# Editing a minibinder against a four helix bundle protein

Target, a four helix bundle protein: MQRPERDRKEPTEFNVIVKAKDLVKHTFTITNSTERYPKKYRFTLVNRIQDKAVDIYECVLEANELDLRDAQEYRQRQKLQAKALTYCKELLFFIELSQEMGFISMSSCEYWSKLALEVKYMTTAWKKRDKTRA

Starting minibinder: SFKEEAQELARRIKDGELTHDEAIEAIMKLLMKILNSEEAARNYKTVNFLARLNFYVSKKDAEDDAEEDQ

Predicted complex (target, then binder):
Amino acid sequence: MQRPERDRKEPTEFNVIVKAKDLVKHTFTITNSTERYPKKYRFTLVNRIQDKAVDIYECVLEANELDLRDAQEYRQRQKLQAKALTYCKELLFFIELSQEMGFISMSSCEYWSKLALEVKYMTTAWKKRDKTRA
Amino acid sequence: SFKEEAQELARRIKDGELTHDEAIEAIMKLLMKILNSEEAARNYKTVNFLARLNFYVSKKDAEDDAEEDQ
Repeated sequence: MQRPERDRKEPTEFNVIVKAKDLVKHTFTITNSTERYPKKYRFTLVNRIQDKAVDIYECVLEANELDLRDAQEYRQRQKLQAKALTYCKELLFFIELSQEMGFISMSSCEYWSKLALEVKYMTTAWKKRDKTRA
Repeated sequence: SFKEEAQELARRIKDGELTHDEAIEAIMKLLMKILNSEEAARNYKTVNFLARLNFYVSKKDAEDDAEEDQ
């Protein structure tokens, strides 16, 4: 059975999108736990963390919709990839802050940081690869 | 569709049919349903909408708590 033409495109983009989705799922699972995050921090801390994860996912999905062979779309694609990287740095800060505040264990912090770092490194590689293909 | 489910949930929340805790739980449930489906990528705008709805509910909850002290 032949794969569709779109399936031949960029395994890296697919991997980034899957990992960004996994990051959103984990982020909501851990931050919606009232045993970890007291309800009073939902507006001021939890929601900021959740927004960063969703923004990363949105950025990588939107970047993937843009055609790197069109000059304007390529520039916007690169900007979205850069935004995703910035949001990964911000999320990593909040993950560390959560551990420092005692809301999550060191092992939870390490695992969650690993997920965010995977997205960051894969997005970096994706952005570099797009430059060589443009 | 997930978009229709999210819109109906937003209506129920706006109409006061759910407590703040019930709304957050329902948002989380629908969000996970979408993210666990094969259509998650196609529904990313609905995922974003649900995250913003969760923010709105959390903000209203905090505002209502502050008003009780007045």

All structures and binding outcomes described here were predicted by computation, and none was measured.

## Where binder helices 2 and 3 face the target

Round 1 made p.Ala41Lys in binder helix 3. The starting design, which served as the first parent, could not be placed reliably on the target, so Ala41 had no assignable contacts. With lysine in place, the binder was predicted to underperform the parent. Its placement was also uncertain, leaving no structural explanation.

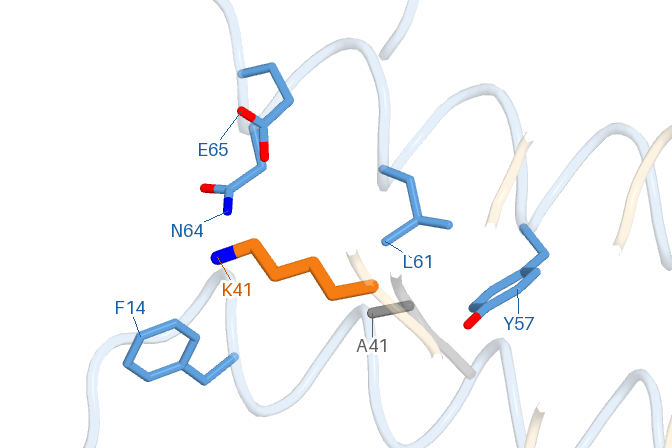
The p.Ala41Lys site, with the old side chain in gray, the new one in orange and target residues, including Tyr57, Leu61 and Glu65, in blue. Only one of the repeated predictions is pictured each time, with dashes for its possible hydrogen bonds; the text follows the consensus of the predictions, so the two can differ.

Round 2 made p.Asn48Arg, further along helix 3, where the asparagine's contacts were likewise unknown. Versus the parent, the variant was predicted to bind far better, and it became the new parent. The complex now had a well-defined arrangement, in which Arg48 formed salt bridges with target Asp51, Asp55 and Glu58 and lay against Val54 and Glu58. A long, positively charged side chain probably anchored the binder on this acidic patch in a way that short, neutral asparagine could not.

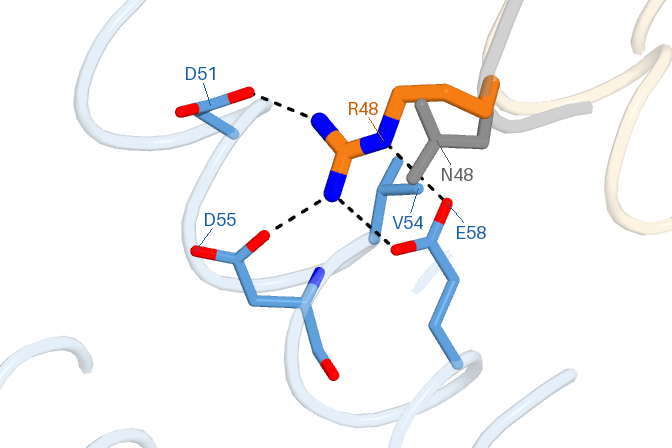
The p.Asn48Arg site with target Asp51, Val54, Asp55 and Glu58.

Round 3 made p.Leu35Gln in helix 2, where the leucine rested against target Val24 and Lys25. The predicted consequence for complex formation was a large loss. The binder no longer settled into a reliable position. Leucine likely supplied a nonpolar fit against the valine and the hydrocarbon stem of the lysine, which a polar amide would replace poorly.

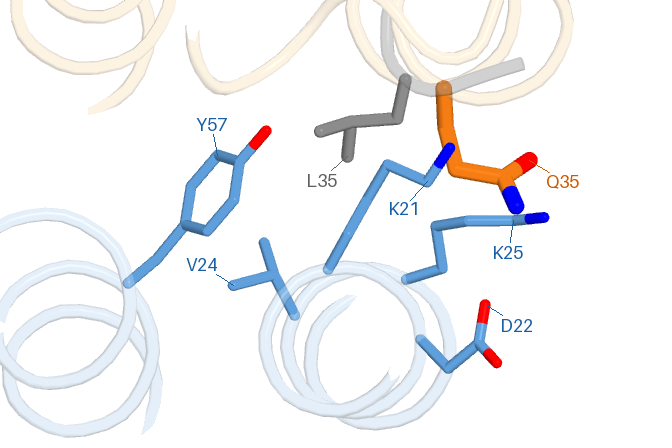
The p.Leu35Gln variant laid onto the parent's pose, with target Lys21, Val24, Lys25 and Tyr57.

Round 4 made p.Tyr44Ala in helix 3. The tyrosine lay across target Glu58, Leu61 and Glu62 and hydrogen-bonded to Glu62. With alanine in place, the binder appeared to match the parent in predicted binding, and the edit was not kept. Ala44 only grazed target Tyr57 and Leu61, suggesting that the ring and its hydrogen bond contributed less than their footprint implied.

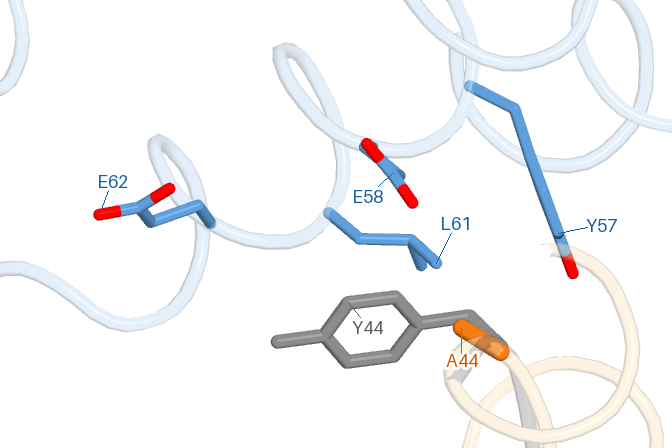
The p.Tyr44Ala site with target Tyr57, Glu58, Leu61 and Glu62.

Round 5 made p.Tyr44Gln, replacing the same ring over target Glu58, Leu61 and Glu62. Versus the parent, the variant was computed to bind worse. Gln44 retained contact with target Leu61. Elsewhere, binder Leu35 met target Tyr57, binder Ala51 met target Phe28, and binder Asn54 hydrogen-bonded to target Asn32. Since alanine had removed the ring without penalty, these contacts did not explain the decline.

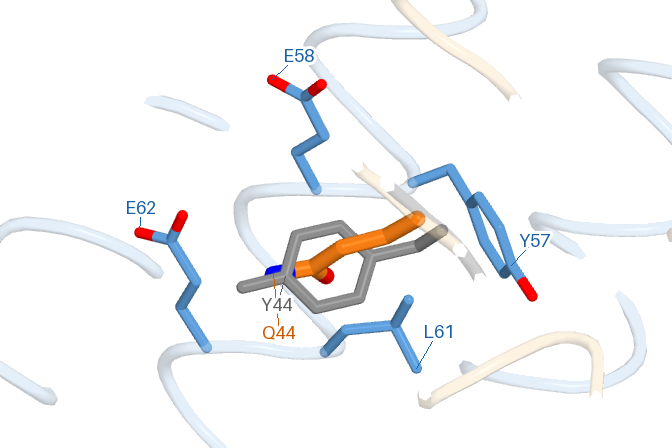
The p.Tyr44Gln site with target Tyr57, Glu58, Leu61 and Glu62.

Round 6 made p.Asn36Arg in helix 2, where the asparagine hydrogen-bonded to target Lys25. The modelled effect on binding was a large loss. Arg36 made only glancing contact with that lysine, and a new salt bridge from binder Asp21 to target Lys39 did not compensate. Replacing a hydrogen-bond acceptor with a bulky positive group probably turned a favorable pairing into a repulsive one.

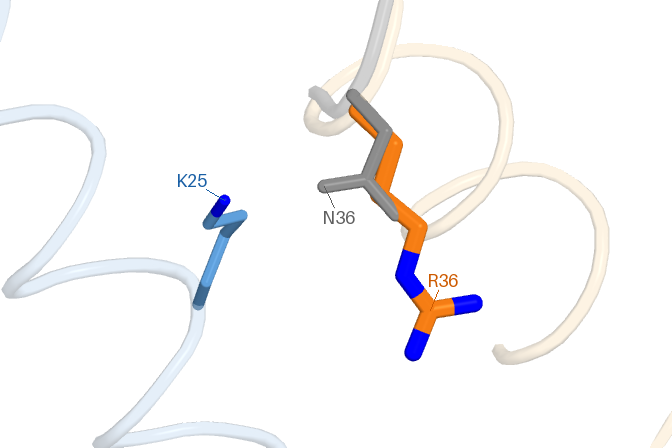
The p.Asn36Arg site with target Lys25.

Round 7 made p.Tyr44His, offering a smaller ring where tyrosine met target Glu58, Leu61 and Glu62. With histidine in place, the binder was predicted to perform about as well as the parent, which was retained. His44 leaned on target Leu61 alone, another sign that the hydrogen bond to Glu62 was dispensable.

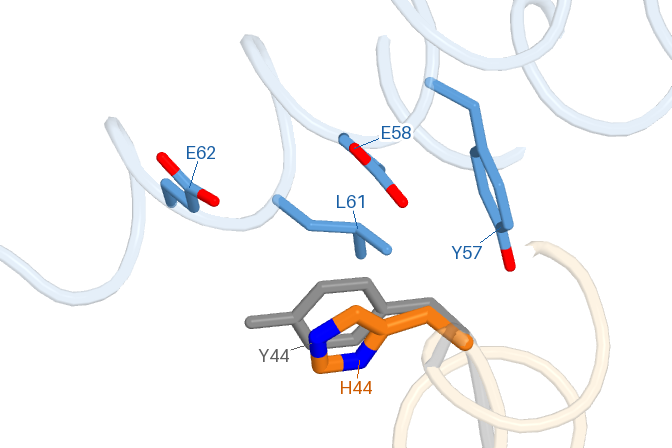
The p.Tyr44His site with target Tyr57, Glu58, Leu61 and Glu62.

Round 8 made p.Arg48Leu, removing the helix 3 arginine that paired with target Asp51, Asp55 and Glu58. Versus the parent, predicted binding was worse. Leu48 still sat against target Val54 and Glu58, and binder Ser58 gained contact with target Phe43, but the salt bridges were gone. Nonpolar packing apparently reproduced only part of what arginine provided.

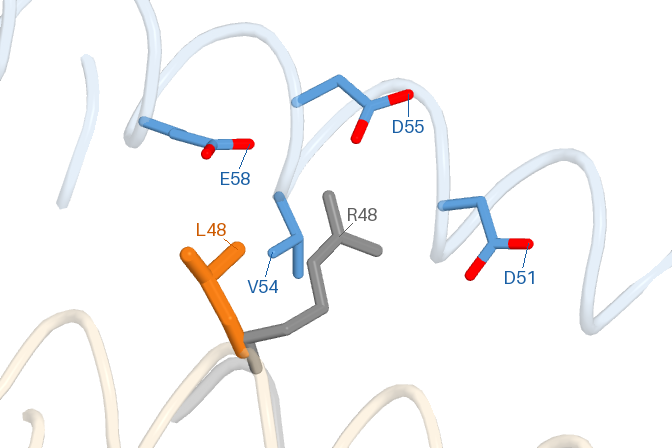
The p.Arg48Leu site with target Asp51, Val54, Asp55 and Glu58.

## Around the target's Phe43 loop and the helix beyond it

Round 9 made p.Ile24Asp in helix 2, where the isoleucine lightly brushed target Asn32 and Arg42. The predicted effect on complex formation was negligible, and the parent stayed. Asp24 formed a salt bridge with target Arg42, while binder Val47 came against target Val54. The new charge pair may have only repaid the cost of drawing its partners away from water.

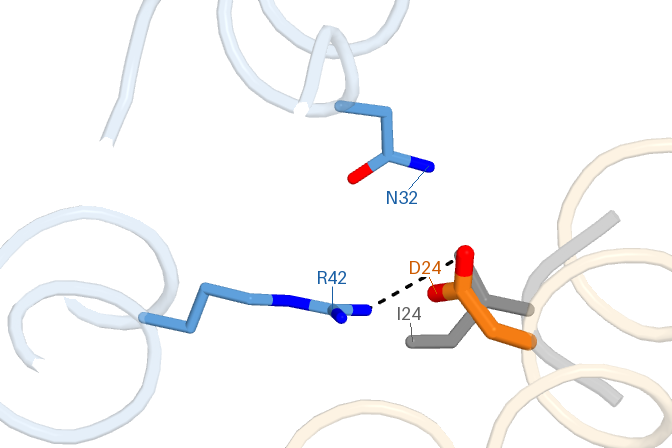
The p.Ile24Asp site with target Asn32 and Arg42.

Round 10 made p.Lys59Tyr in helix 3, where the lysine lay against Phe43 in a target loop. With tyrosine in place, the binder looked level with the parent in the prediction, and lysine was kept. Tyr59 held no consistent contact with the target, so the original contact probably mattered little.

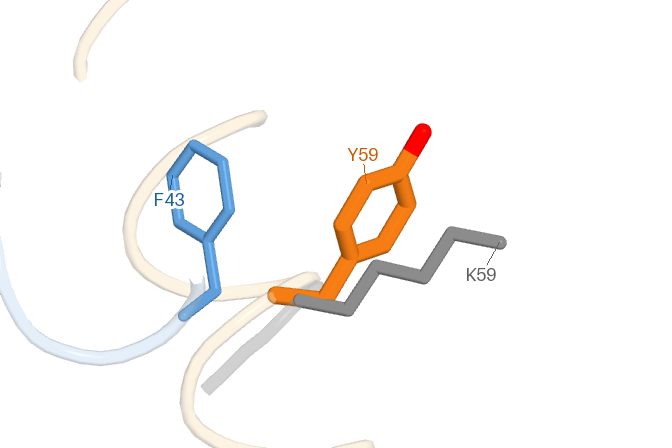
The p.Lys59Tyr site with target Phe43.

Round 11 made p.Tyr44Asn, returning to the tyrosine that covered target Glu58, Leu61 and Glu62. Versus the parent, the variant was expected to bind about equally well, and it was not adopted. Asn44 touched target Leu61. Binder Ile24 and Asn54 gained contacts with target Asn32, and binder Leu35 with target Tyr57. Position 44 had thus tolerated alanine, histidine and asparagine, leaving glutamine an unexplained exception.

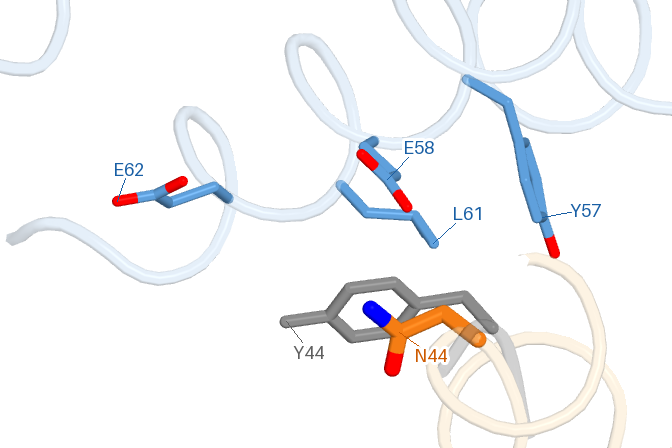
The p.Tyr44Asn site with target Tyr57, Glu58, Leu61 and Glu62.

Round 12 made p.Lys59Leu, again replacing the lysine beside target Phe43. The computed result was no real difference in binding, so the parent stood. Leu59 only skimmed the ring, and binder Asp65 gained a salt bridge with target Lys39. As with tyrosine, a more hydrophobic side chain found no close fit here, which may be why it brought no benefit.

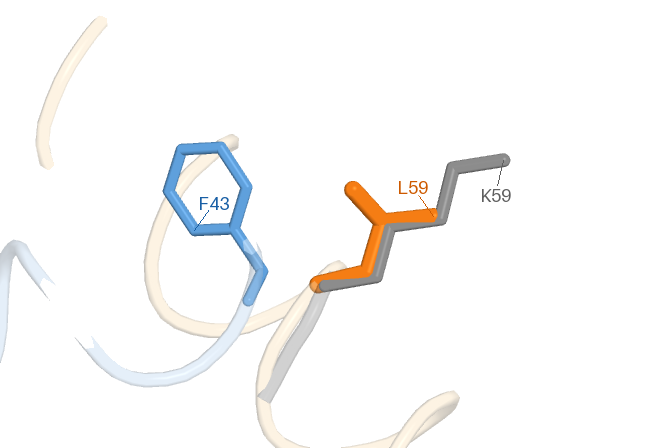
The p.Lys59Leu site with target Phe43.

Round 13 made p.Arg48Glu, reversing the charge that faced target Asp51, Asp55 and Glu58. With glutamate in place, the binder was predicted to fall far below the parent. It could no longer be positioned with confidence, plausibly because the acidic patch repelled it. The series fitted a preference for charge backed by packing: arginine supplied both, leucine supplied packing alone, and neither asparagine nor glutamate supported a defined complex.

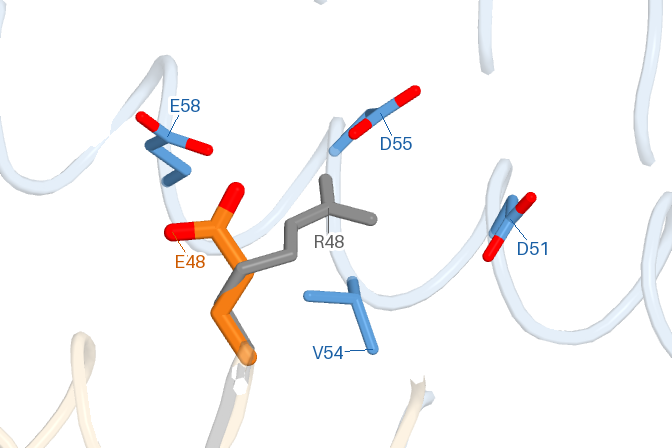
The p.Arg48Glu site with target Asp51, Val54, Asp55 and Glu58.

Round 14 made p.Asp61Glu in helix 3, where the aspartate touched target Lys39 and formed a salt bridge with it. Versus the parent, the variant was predicted to bind far better, and the edit was carried forward alongside Arg48. Glu61 paired with target Arg42 instead, while binder Asp21 took up target Lys39. Binder Val47 and Ser58 also closed onto target Val54 and Phe43, respectively. The extra methylene probably gave the acid the reach to engage the arginine and let the helix seat more fully. Those secondary contacts had each appeared in earlier variants without a gain, so none seemed sufficient alone.

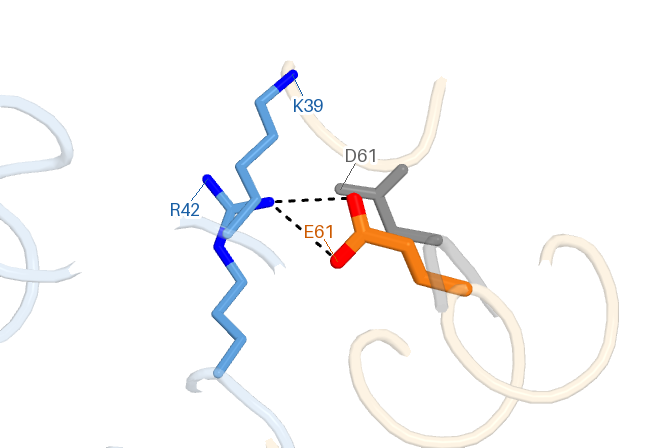
The p.Asp61Glu site with target Lys39 and Arg42.

## The middle and ends of the binding face

Round 15 made p.Ala41Glu in helix 3, where the alanine had marginal contact with target Tyr57 and Leu61. The predicted consequence was essentially unchanged binding, and alanine stayed. Glu41 reached target Ile17 and Leu61, but these nonpolar side chains offered its carboxylate no partner, which may have offset the added contact.

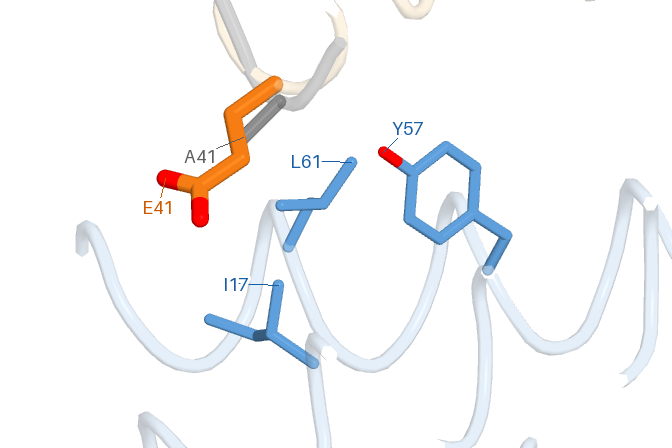
The p.Ala41Glu site with target Ile17, Tyr57 and Leu61.

Round 16 made p.Met28Phe in helix 2, where the methionine rested on target Phe28 and Thr29. With phenylalanine in place, the binder was predicted to outbind the parent, and it became the new parent. Binder Phe28 touched the same target residues, so no new partner accounted for the gain. A rigid aromatic ring may have fitted this surface more closely than flexible methionine, while giving up less freedom on binding.

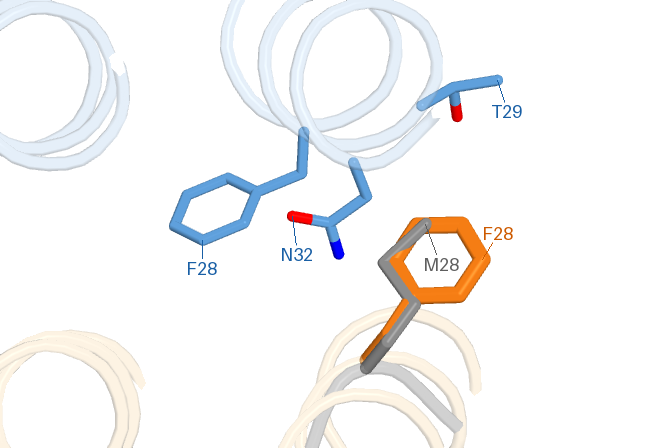
The binder's p.Met28Phe site with target Phe28, Thr29 and Asn32.

Round 17 made p.Ala62Phe in helix 3, where the alanine sat against target Phe43. Versus the parent, modelled binding was about equal, and the edit was set aside. Phe62 kept that contact and extended to target Thr44. The small methyl group apparently already supplied whatever useful packing this spot offered.

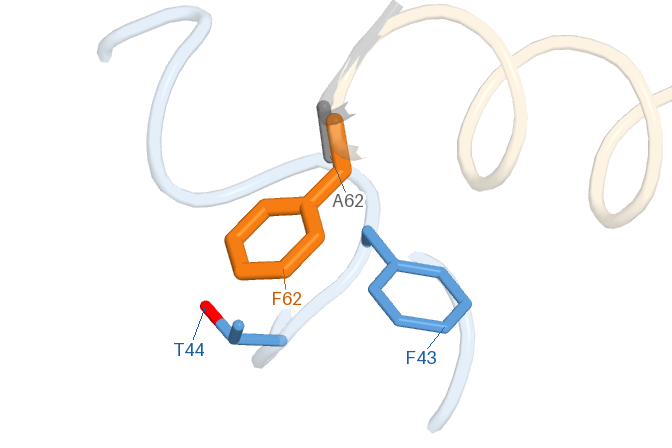
The p.Ala62Phe site with target Phe43 and Thr44.

Round 18 made p.Asn36Asp, replacing the helix 2 amide that hydrogen-bonded to target Lys25. The predicted effect on complex formation was neutral, and asparagine remained. Asp36 formed a salt bridge with the same lysine. Taken with the arginine result, this suggested that the lysine needed a compatible polar partner, but that a full negative charge added little.

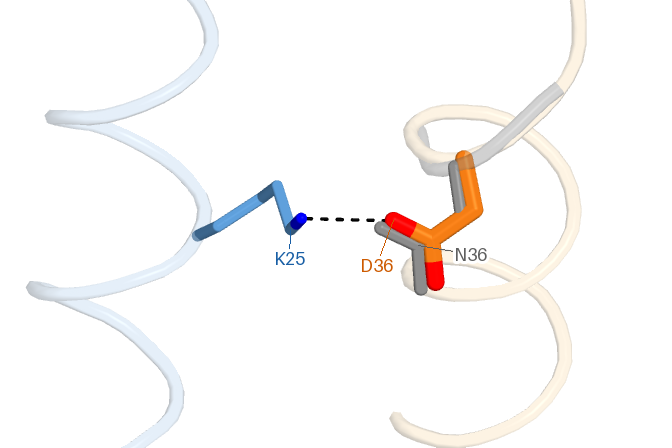
The p.Asn36Asp site with target Lys25.

## The whole interface

The best design of the series was the round 16 variant, p.Met28Phe/p.Asn48Arg/p.Asp61Glu. It had a confidently modelled interface and was predicted to bind far better than the start.

Final sequence: SFKEEAQELARRIKDGELTHDEAIEAIFKLLMKILNSEEAARNYKTVRFLARLNFYVSKKEAEDDAEEDQ

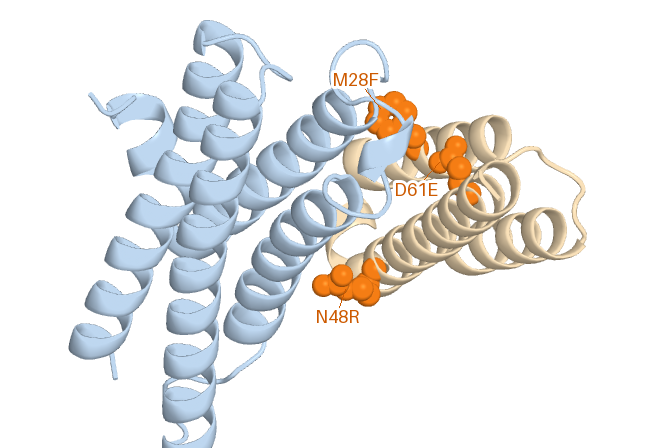
The whole final complex, with the target in pale blue, the binder in pale orange and the side chains that differ from the start as orange spheres.

The predictions favored a binder that matched the target's oppositely charged patches with side chains long enough to reach them. Binder position 48 did best with arginine, facing target Asp51, Asp55 and Glu58. Binder position 61 did better with glutamate than aspartate, pairing with target Arg42, while binder Asp21 engaged target Lys39 and Arg42.

Along helix 2, the predictions favored nonpolar packing: leucine at binder position 35 against target Lys21, Val24 and Lys25, and phenylalanine at position 28 against target Phe28 and Thr29. Position 36 suited a short hydrogen-bond acceptor, asparagine or aspartate, for target Lys25. Binder Leu31, Met32, Val47, Asn54, Phe55 and Ser58 also lined the interface, but their preferences went untested.

The changes to avoid, by these predictions, were removing or reversing the charge at binder position 48, placing arginine at 36, and putting glutamine at 35 or 44. Lysine at 41 was also disfavored, though it was tried only in the starting design. Extra bulk, hydrophobicity or charge at binder positions 24, 41, 59 and 62 brought no predicted gain, even where it added a contact.